Biochemist: How does a nanobody hold a surface where hydrophobic side chains lie among both acids and bases? It has to cover the greasy parts without stranding a charge away from water. That is the problem on this bacterial putative uroporphyrin-III C-methyltransferase.

The target sequence is: MPIKIKRVYEKPSRDDGYRVLVDRLWPRGIKKEELKFSEWPKVICPSTELRKEFGHKPEKFGMFRTEYKKELKSAEAHDKLAELAERAQDGNVTLLYAARDEEINHAIVLKEVLDKL

The starting nanobody is: QVQLQESGGGLVQPGGSLRLSCAASGFTFSKNVMYWVRQAPEKGLEWVSTISLSGKSKYYKDSVKGRFTVSRDNAKNTLYLQMNSLKPEDAAQYYCATSQSIDQKWLLYRGQGTQVTVSS

Structure prediction before any mutation:
Amino acid sequence: MPIKIKRVYEKPSRDDGYRVLVDRLWPRGIKKEELKFSEWPKVICPSTELRKEFGHKPEKFGMFRTEYKKELKSAEAHDKLAELAERAQDGNVTLLYAARDEEINHAIVLKEVLDKL
Amino acid sequence: QVQLQESGGGLVQPGGSLRLSCAASGFTFSKNVMYWVRQAPEKGLEWVSTISLSGKSKYYKDSVKGRFTVSRDNAKNTLYLQMNSLKPEDAAQYYCATSQSIDQKWLLYRGQGTQVTVSS
């Protein structure tokens, strides 16, 4: 079953299934009581250093995608990804992200990695 | 393998327009962010524009914003750059580009380019 992605600001749906917050920092403008999510696995979020190097520059997305995939090969990150991929075999898993661009962001990269597991 | 072929360059007067095309093959075009980059003589490669997978998001270097429009046709595996109000400083070899990750290295693939010359 393909991994779903969804902006954290969109209305929750029962079809979201297991909701996974994948931003390292808490989304701006949302109180912690107000966001419904099942898990917040910071180990699979981009490192602070990589986020700063990317700087939300769309021309750097190729570099970001490659370096982020390297970060995801650590033992702890890989274990979490494998767990999520296994869960996606039995039900919907939705990655929640805050970035405005729905196609140039880290959640797109996570989905790519998870869908291949 | 990734193949990119640019076309549509030429000679134009200042203020004129050109439309560049880029035919893509050897990869899943619709699943790749696409770029326009350019290189003037004796200068490094300069980013011009980025377009997202579906074309919903379009980004431009400040100096071309409002004059250039990037678009894509995923059914035809083709990337476009409409260039209006051309200036002498826009003269360059123009390349379409995409990145791929191979063996944990990112690589920028580009075609042979198409020449844009702006002169009176």

Structural biologist: The site is mostly helical, with a neighbouring loop. Every structure and binding change here is computed rather than measured. Numbering runs sequentially along each chain, not by an antibody scheme. Each mutant is built on the running best, initially the starting nanobody, and compared with it.

Biochemist: Does changing the binder's Thr50 to Asn increase binding, decrease it or leave it unchanged?

Structural biologist: Predicted binding decreases sharply. Thr50, in CDR2, rests against the target's Pro58, and the mutant has no reliable bound arrangement. Asn is more polar and lacks threonine's methyl group, so it probably suits the proline ring poorly.

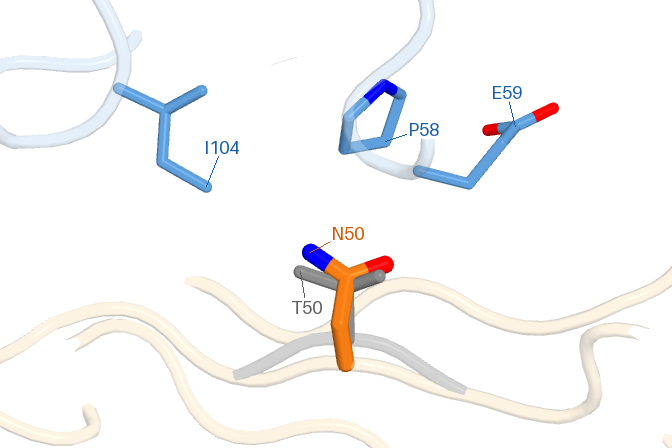
Thr50 to Asn, overlaid on the earlier pose, with the old side chain gray, the new one orange and target Pro58, Glu59 and Ile104 blue. Throughout, dashed lines are the polar contacts of just the one model drawn; some don't hold up in repeat predictions, and the text doesn't count them.

Biochemist: Might the Gly55 to Asp mutant bind more poorly?

Structural biologist: Yes, poorer binding is expected. This CDR2 glycine only grazes the target's Glu103, and with Asp the docking becomes uncertain. Charge repulsion could contribute, or the loop may need glycine's backbone freedom.

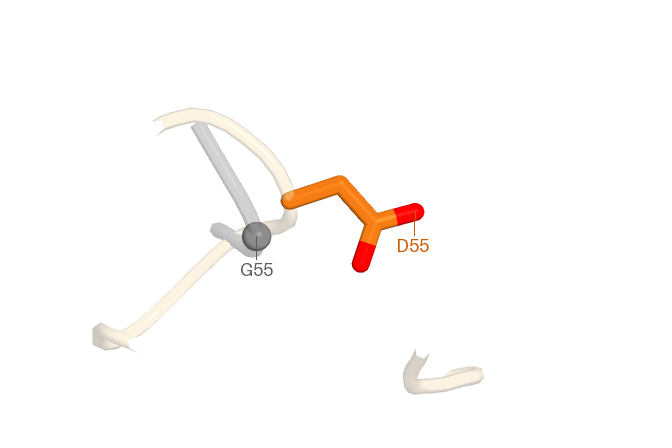
Gly55 to Asp, with no target residue near enough to draw.

Biochemist: Would Val33 to Gly hurt the binder's grip?

Structural biologist: Yes, severely, according to the prediction. Val33 in CDR1 nestles against the target's Phe61 and Ile104, and without it the binder cannot be placed with confidence. Removing the side chain presumably leaves a gap over that hydrophobic patch.

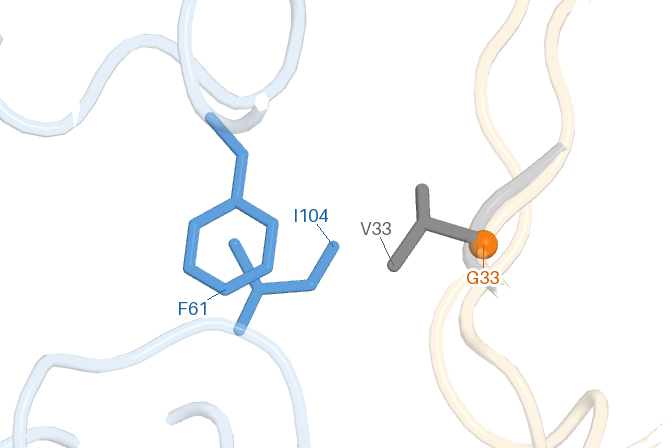
Val33 to Gly, overlaid on the earlier pose, beside target Phe61 and Ile104.

Biochemist: Is Ser99 to Thr worth making in the binder?

Structural biologist: Not for binding, as little change is expected. Ser99 in CDR3 brushes the target's Gly62. Thr makes fuller contact with it but brings no apparent benefit, so Ser stays.

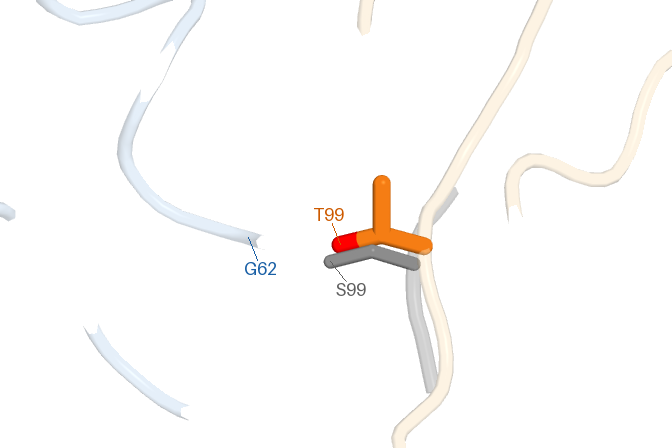
Ser99 to Thr beside target Gly62.

Biochemist: How would you classify Ser99 to Asn?

Structural biologist: As a large predicted decrease. Serine's light touch on target Gly62 gives way to an ill-defined complex. Asn reaches farther than Ser or Thr, and there may be no room for it against the helix.

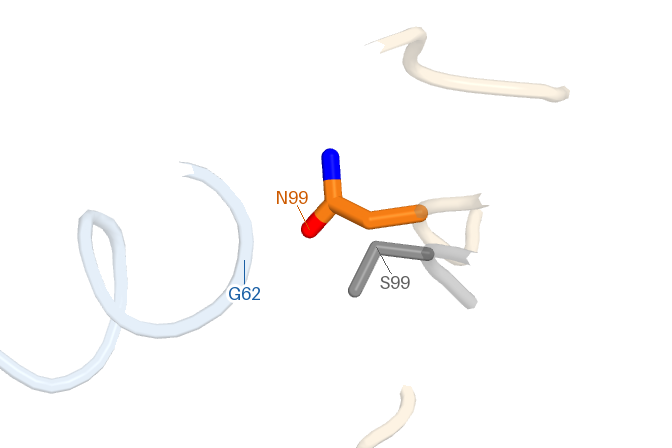
Ser99 to Asn beside target Gly62.

Biochemist: Should we expect poorer binding from the binder's Ser101 to Asp?

Structural biologist: No, it should bind better. Ser101 in CDR3 hydrogen-bonds to the target's Thr66. Asp keeps that bond, packs against the threonine and adds salt bridges to the target's Arg65 and Lys69. Those basic residues lie a helical turn apart, and pairing a carboxylate with both probably explains the gain. This becomes the running best.

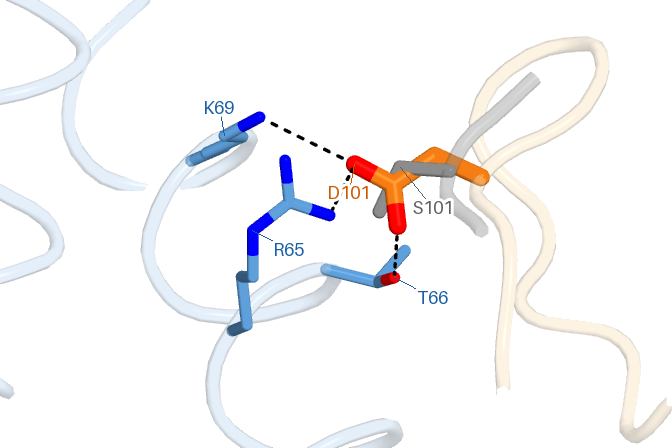
Binder Ser101 to Asp with target Arg65, Thr66 and Lys69.

Biochemist: Would Tyr59 to Val loosen the binder's hold?

Structural biologist: Yes, the modelled hold is far weaker. Tyr59 in CDR2 lies against the target's Pro58, Ile104 and Asp101, hydrogen-bonding to that aspartate, which shares a number with the binder's by coincidence. Val has neither the reach nor the hydroxyl, which may be why no convincing complex emerges.

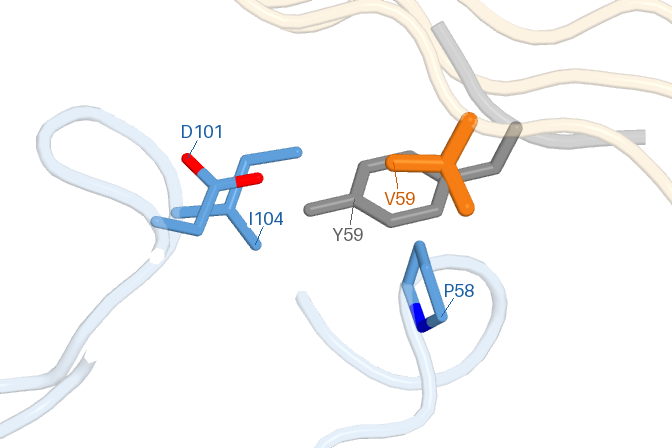
Tyr59 to Val with target Pro58, Asp101 and Ile104.

Biochemist: What about Ser54 to Tyr in the binder? Worth it?

Structural biologist: Probably not; binding is predicted to fall. Ser54 in CDR2 hydrogen-bonds to the target's Glu103 through both backbone and side chain. The mutant's contacts are uncertain, but tyrosine's hydroxyl likely sits too far out to replace serine's.

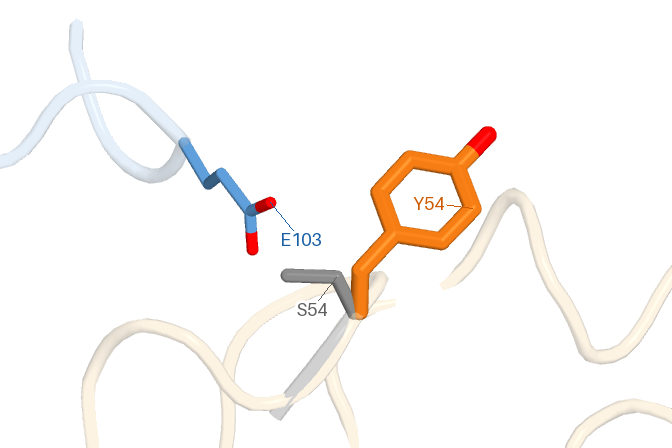
Ser54 to Tyr beside target Glu103.

Biochemist: Is binding up, down or unchanged with the binder's Ser99 to Tyr?

Structural biologist: Far down in the prediction, with no dependable placement on the target. Serine's slight contact with target Gly62 apparently does not mean there is space to fill. The results for Thr, Asn and Tyr together suggest a tight size limit.

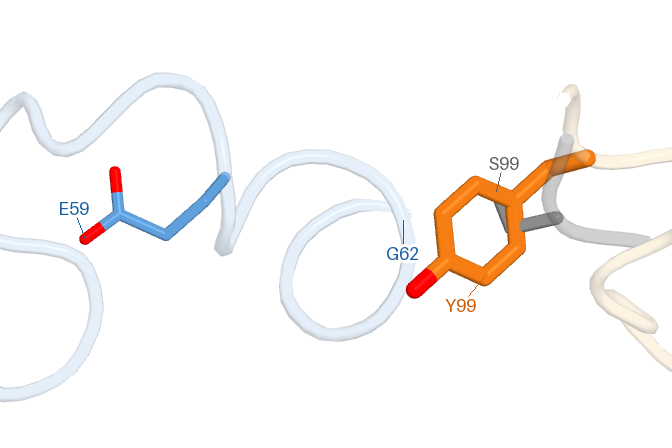
Ser99 to Tyr with target Glu59 and Gly62.

Biochemist: Might Gly55 to Arg make a poorer binder?

Structural biologist: Yes, weaker binding is predicted. Glycine sits at the fringe of target Glu103, but Arg yields no trustworthy pose, let alone a salt bridge. Since both charges lose ground here, the loss of glycine itself is the likelier cause.

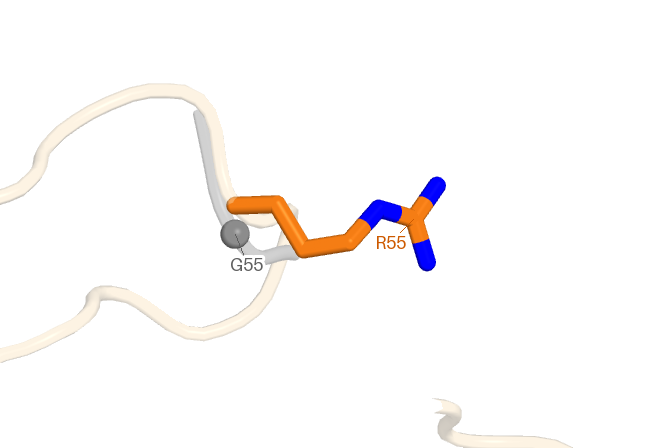
Gly55 to Arg, with no target residue within drawing range.

Biochemist: Would the binder's grip suffer from Val33 to Trp?

Structural biologist: Yes, the computed loss is large. Valine's fit against target Phe61 and Ile104 is replaced by an unresolved interface. Trp is hydrophobic too, but its indole is probably too bulky for the space.

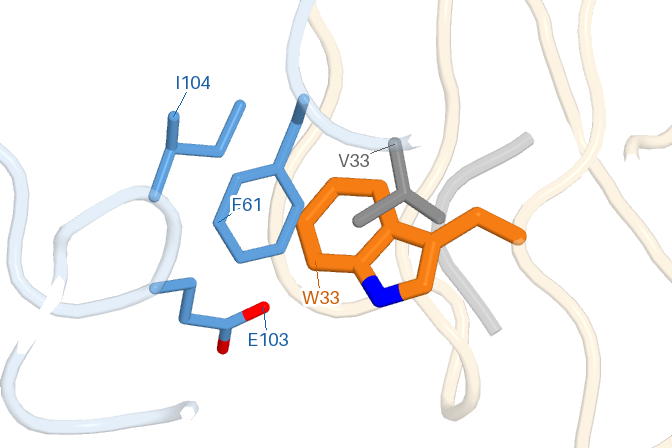
Val33 to Trp with target Phe61, Glu103 and Ile104.

Biochemist: Is the binder mutation Trp106 to Tyr worthwhile?

Structural biologist: Probably, yes. A gain in binding is predicted. At this CDR3 position either ring lies against the target's Gly62, Met63 and Thr66, where glycine's lack of a side chain lets a flat group approach the helix. The unchanged contacts do not explain the preference. Tyr106 joins Asp101 in the running best.

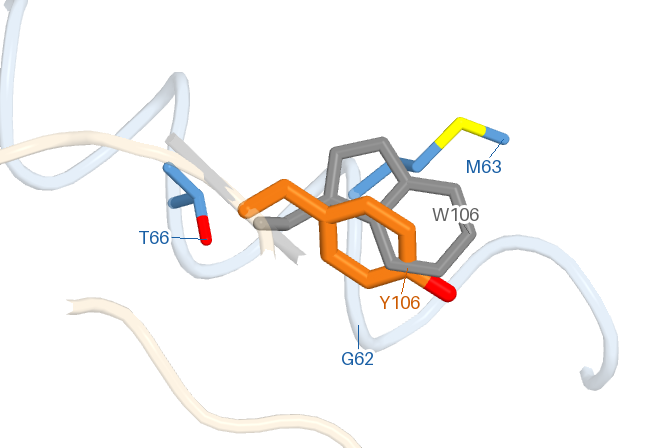
Trp106 to Tyr with target Gly62, Met63 and Thr66.

Biochemist: How do you classify the binder's Val33 to Leu?

Structural biologist: Predicted binding is greatly decreased. Leu is only one carbon larger, yet no clear arrangement replaces valine's packing on target Phe61 and Ile104. Taken with Gly and Trp, this suggests that valine's compact, branched shape matters as well as its hydrophobicity.

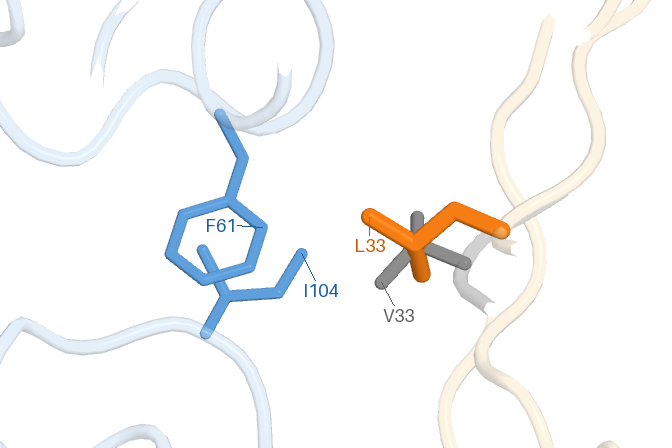
Val33 to Leu with target Phe61 and Ile104.

Biochemist: Might the Leu53 to Tyr mutant bind less well?

Structural biologist: No, it is expected to bind better. Leu53 in CDR2 leans on the target's Glu103 and makes a backbone hydrogen bond to it. Tyr preserves both contacts and also reaches the target's Ile108, and that extra packing plausibly supplies the gain. Tyr53 is carried forward in the running best.

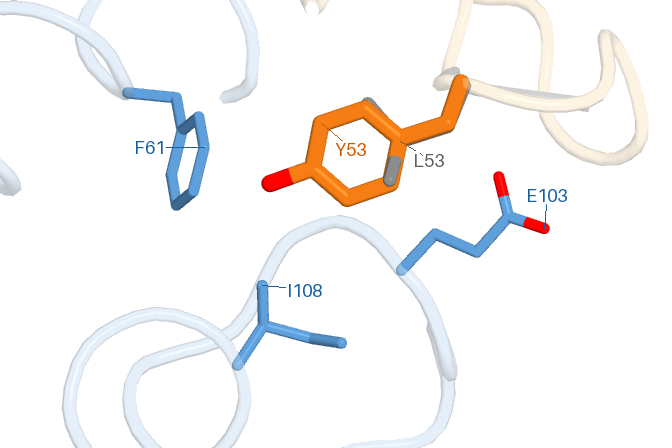
Leu53 to Tyr with target Phe61, Glu103 and Ile108.

Biochemist: Would Tyr106 to Pro weaken the binder's grip?

Structural biologist: Yes, a steep drop is predicted. Pro still touches the target's Met63 and Thr66 but loses tyrosine's contact with Gly62. Its small ring probably covers the helix less well, and its constrained backbone may also distort CDR3.

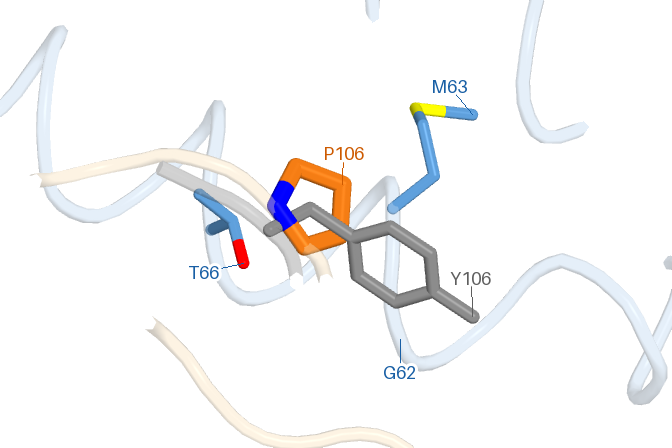
Tyr106 to Pro with target Gly62, Met63 and Thr66.

Biochemist: Consider Leu107 to His in the binder. Worth it?

Structural biologist: Not for binding, which is predicted to stay about level. Neither residue makes a lasting target contact from this CDR3 position, so the interface probably feels little difference. Leu stays.

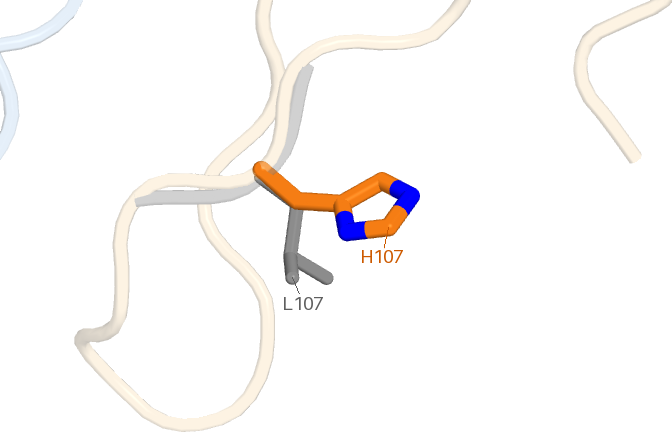
Leu107 to His, with no target residue close enough to show.

Biochemist: Does changing the binder's Tyr106 to Trp raise binding, lower it or leave it alone?

Structural biologist: It lowers predicted binding. Both rings again cover target Gly62, Met63 and Thr66, so the contacts offer no reason. The reversal does show that the preference for Tyr persists with the binder's Tyr53 present.

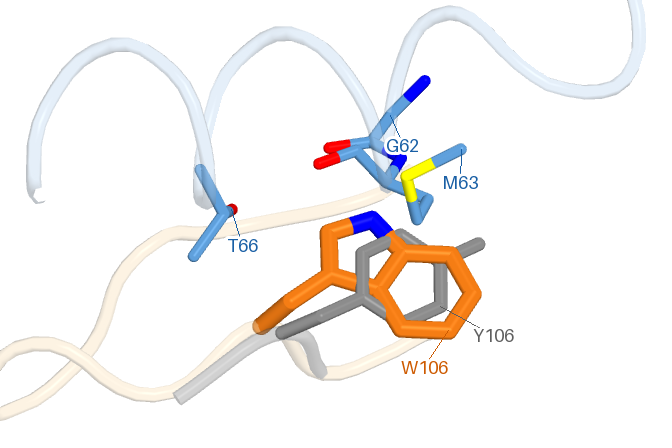
Tyr106 to Trp with target Gly62, Met63 and Thr66.

Biochemist: Might binding be poorer with the binder's Asp101 to Met?

Structural biologist: Yes, much poorer binding is expected. Asp pairs with the target's Arg65 and Lys69 and sits against Thr66, whereas the mutant has no settled position. Uncharged Met cannot form those salt bridges, which likely accounts for much of the loss.

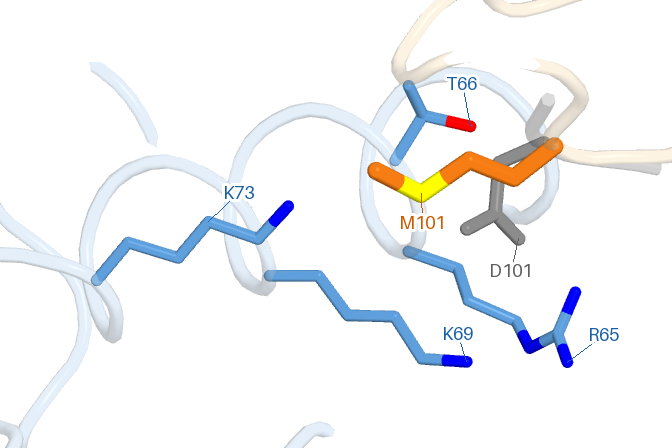
Binder Asp101 to Met with target Arg65, Thr66, Lys69 and Lys73.

Biochemist: Would Gly55 to Tyr hurt the binder's hold?

Structural biologist: Yes, it is predicted to weaken greatly. Glycine's faint contact with target Glu103 disappears, and Tyr finds no consistent partner. That seems too little to explain the loss, but with Asp and Arg also unfavorable, I suspect the loop needs a backbone shape that glycine adopts most easily.

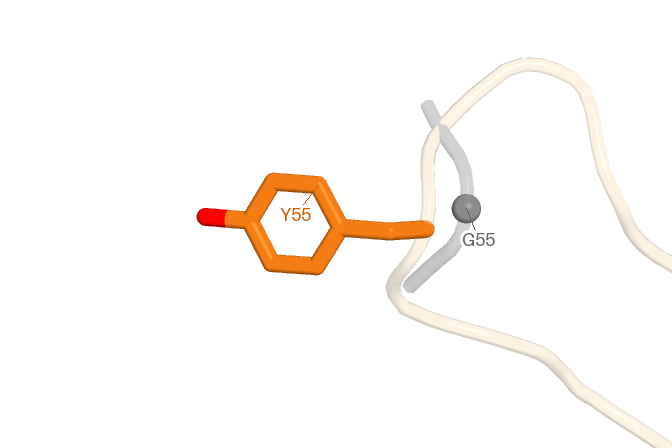
Gly55 to Tyr, with no target residue near enough to appear.

Biochemist: Which design comes out best overall?

Structural biologist: The one combining Ser101 to Asp, Trp106 to Tyr and Leu53 to Tyr. Its predicted binding is far better than the starting nanobody's, though confidence in the modelled interface is moderate.

Its sequence is: QVQLQESGGGLVQPGGSLRLSCAASGFTFSKNVMYWVRQAPEKGLEWVSTISYSGKSKYYKDSVKGRFTVSRDNAKNTLYLQMNSLKPEDAAQYYCATSQDIDQKYLLYRGQGTQVTVSS

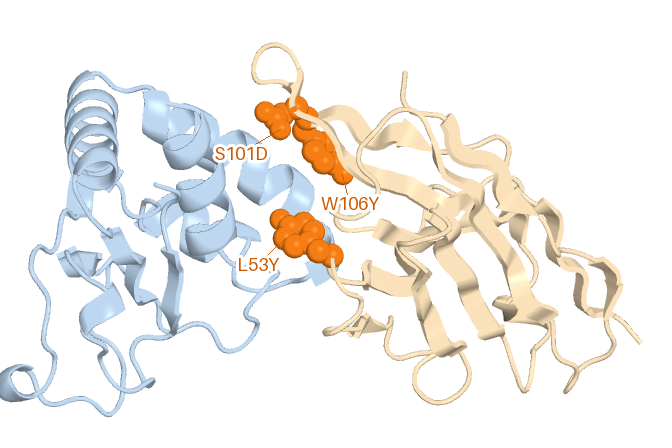
The whole final complex, target pale blue and binder pale orange, with the changed side chains Tyr53, Asp101 and Tyr106 as orange spheres.

Biochemist: So what does this target want from a binder?

Structural biologist: The predictions favor a close fit over the target's hydrophobic Pro58, Phe61 and Ile104, supplied by the binder's compact Val33 and Thr50 and its long aromatic Tyr59. The target's acidic loop is met by hydrogen-bond donors: binder Ser52, Ser54 and the backbone at 53 and 54 engage Glu103, while binder Ser57 and Tyr59 engage the target's Asp101. Tyr at binder position 53 extends the packing to target Ile108.

Along the helix, they favor a carboxylate at binder position 101 facing target Arg65 and Lys69, and an aromatic ring at binder position 106, Tyr ahead of Trp, over target Gly62, Met63 and Thr66. The binder's Tyr35, Trp47 and Gln104 also touch this helix, but no mutant tests them.

In the binder, the predictions argue against resizing Val33, putting Asn at 50, enlarging Ser54, replacing Gly55, shortening Tyr59, going beyond Thr in size at 99, removing the charge at 101 or putting Pro at 106. They favor keeping positions 55 and 99 small, even though both hardly meet the target.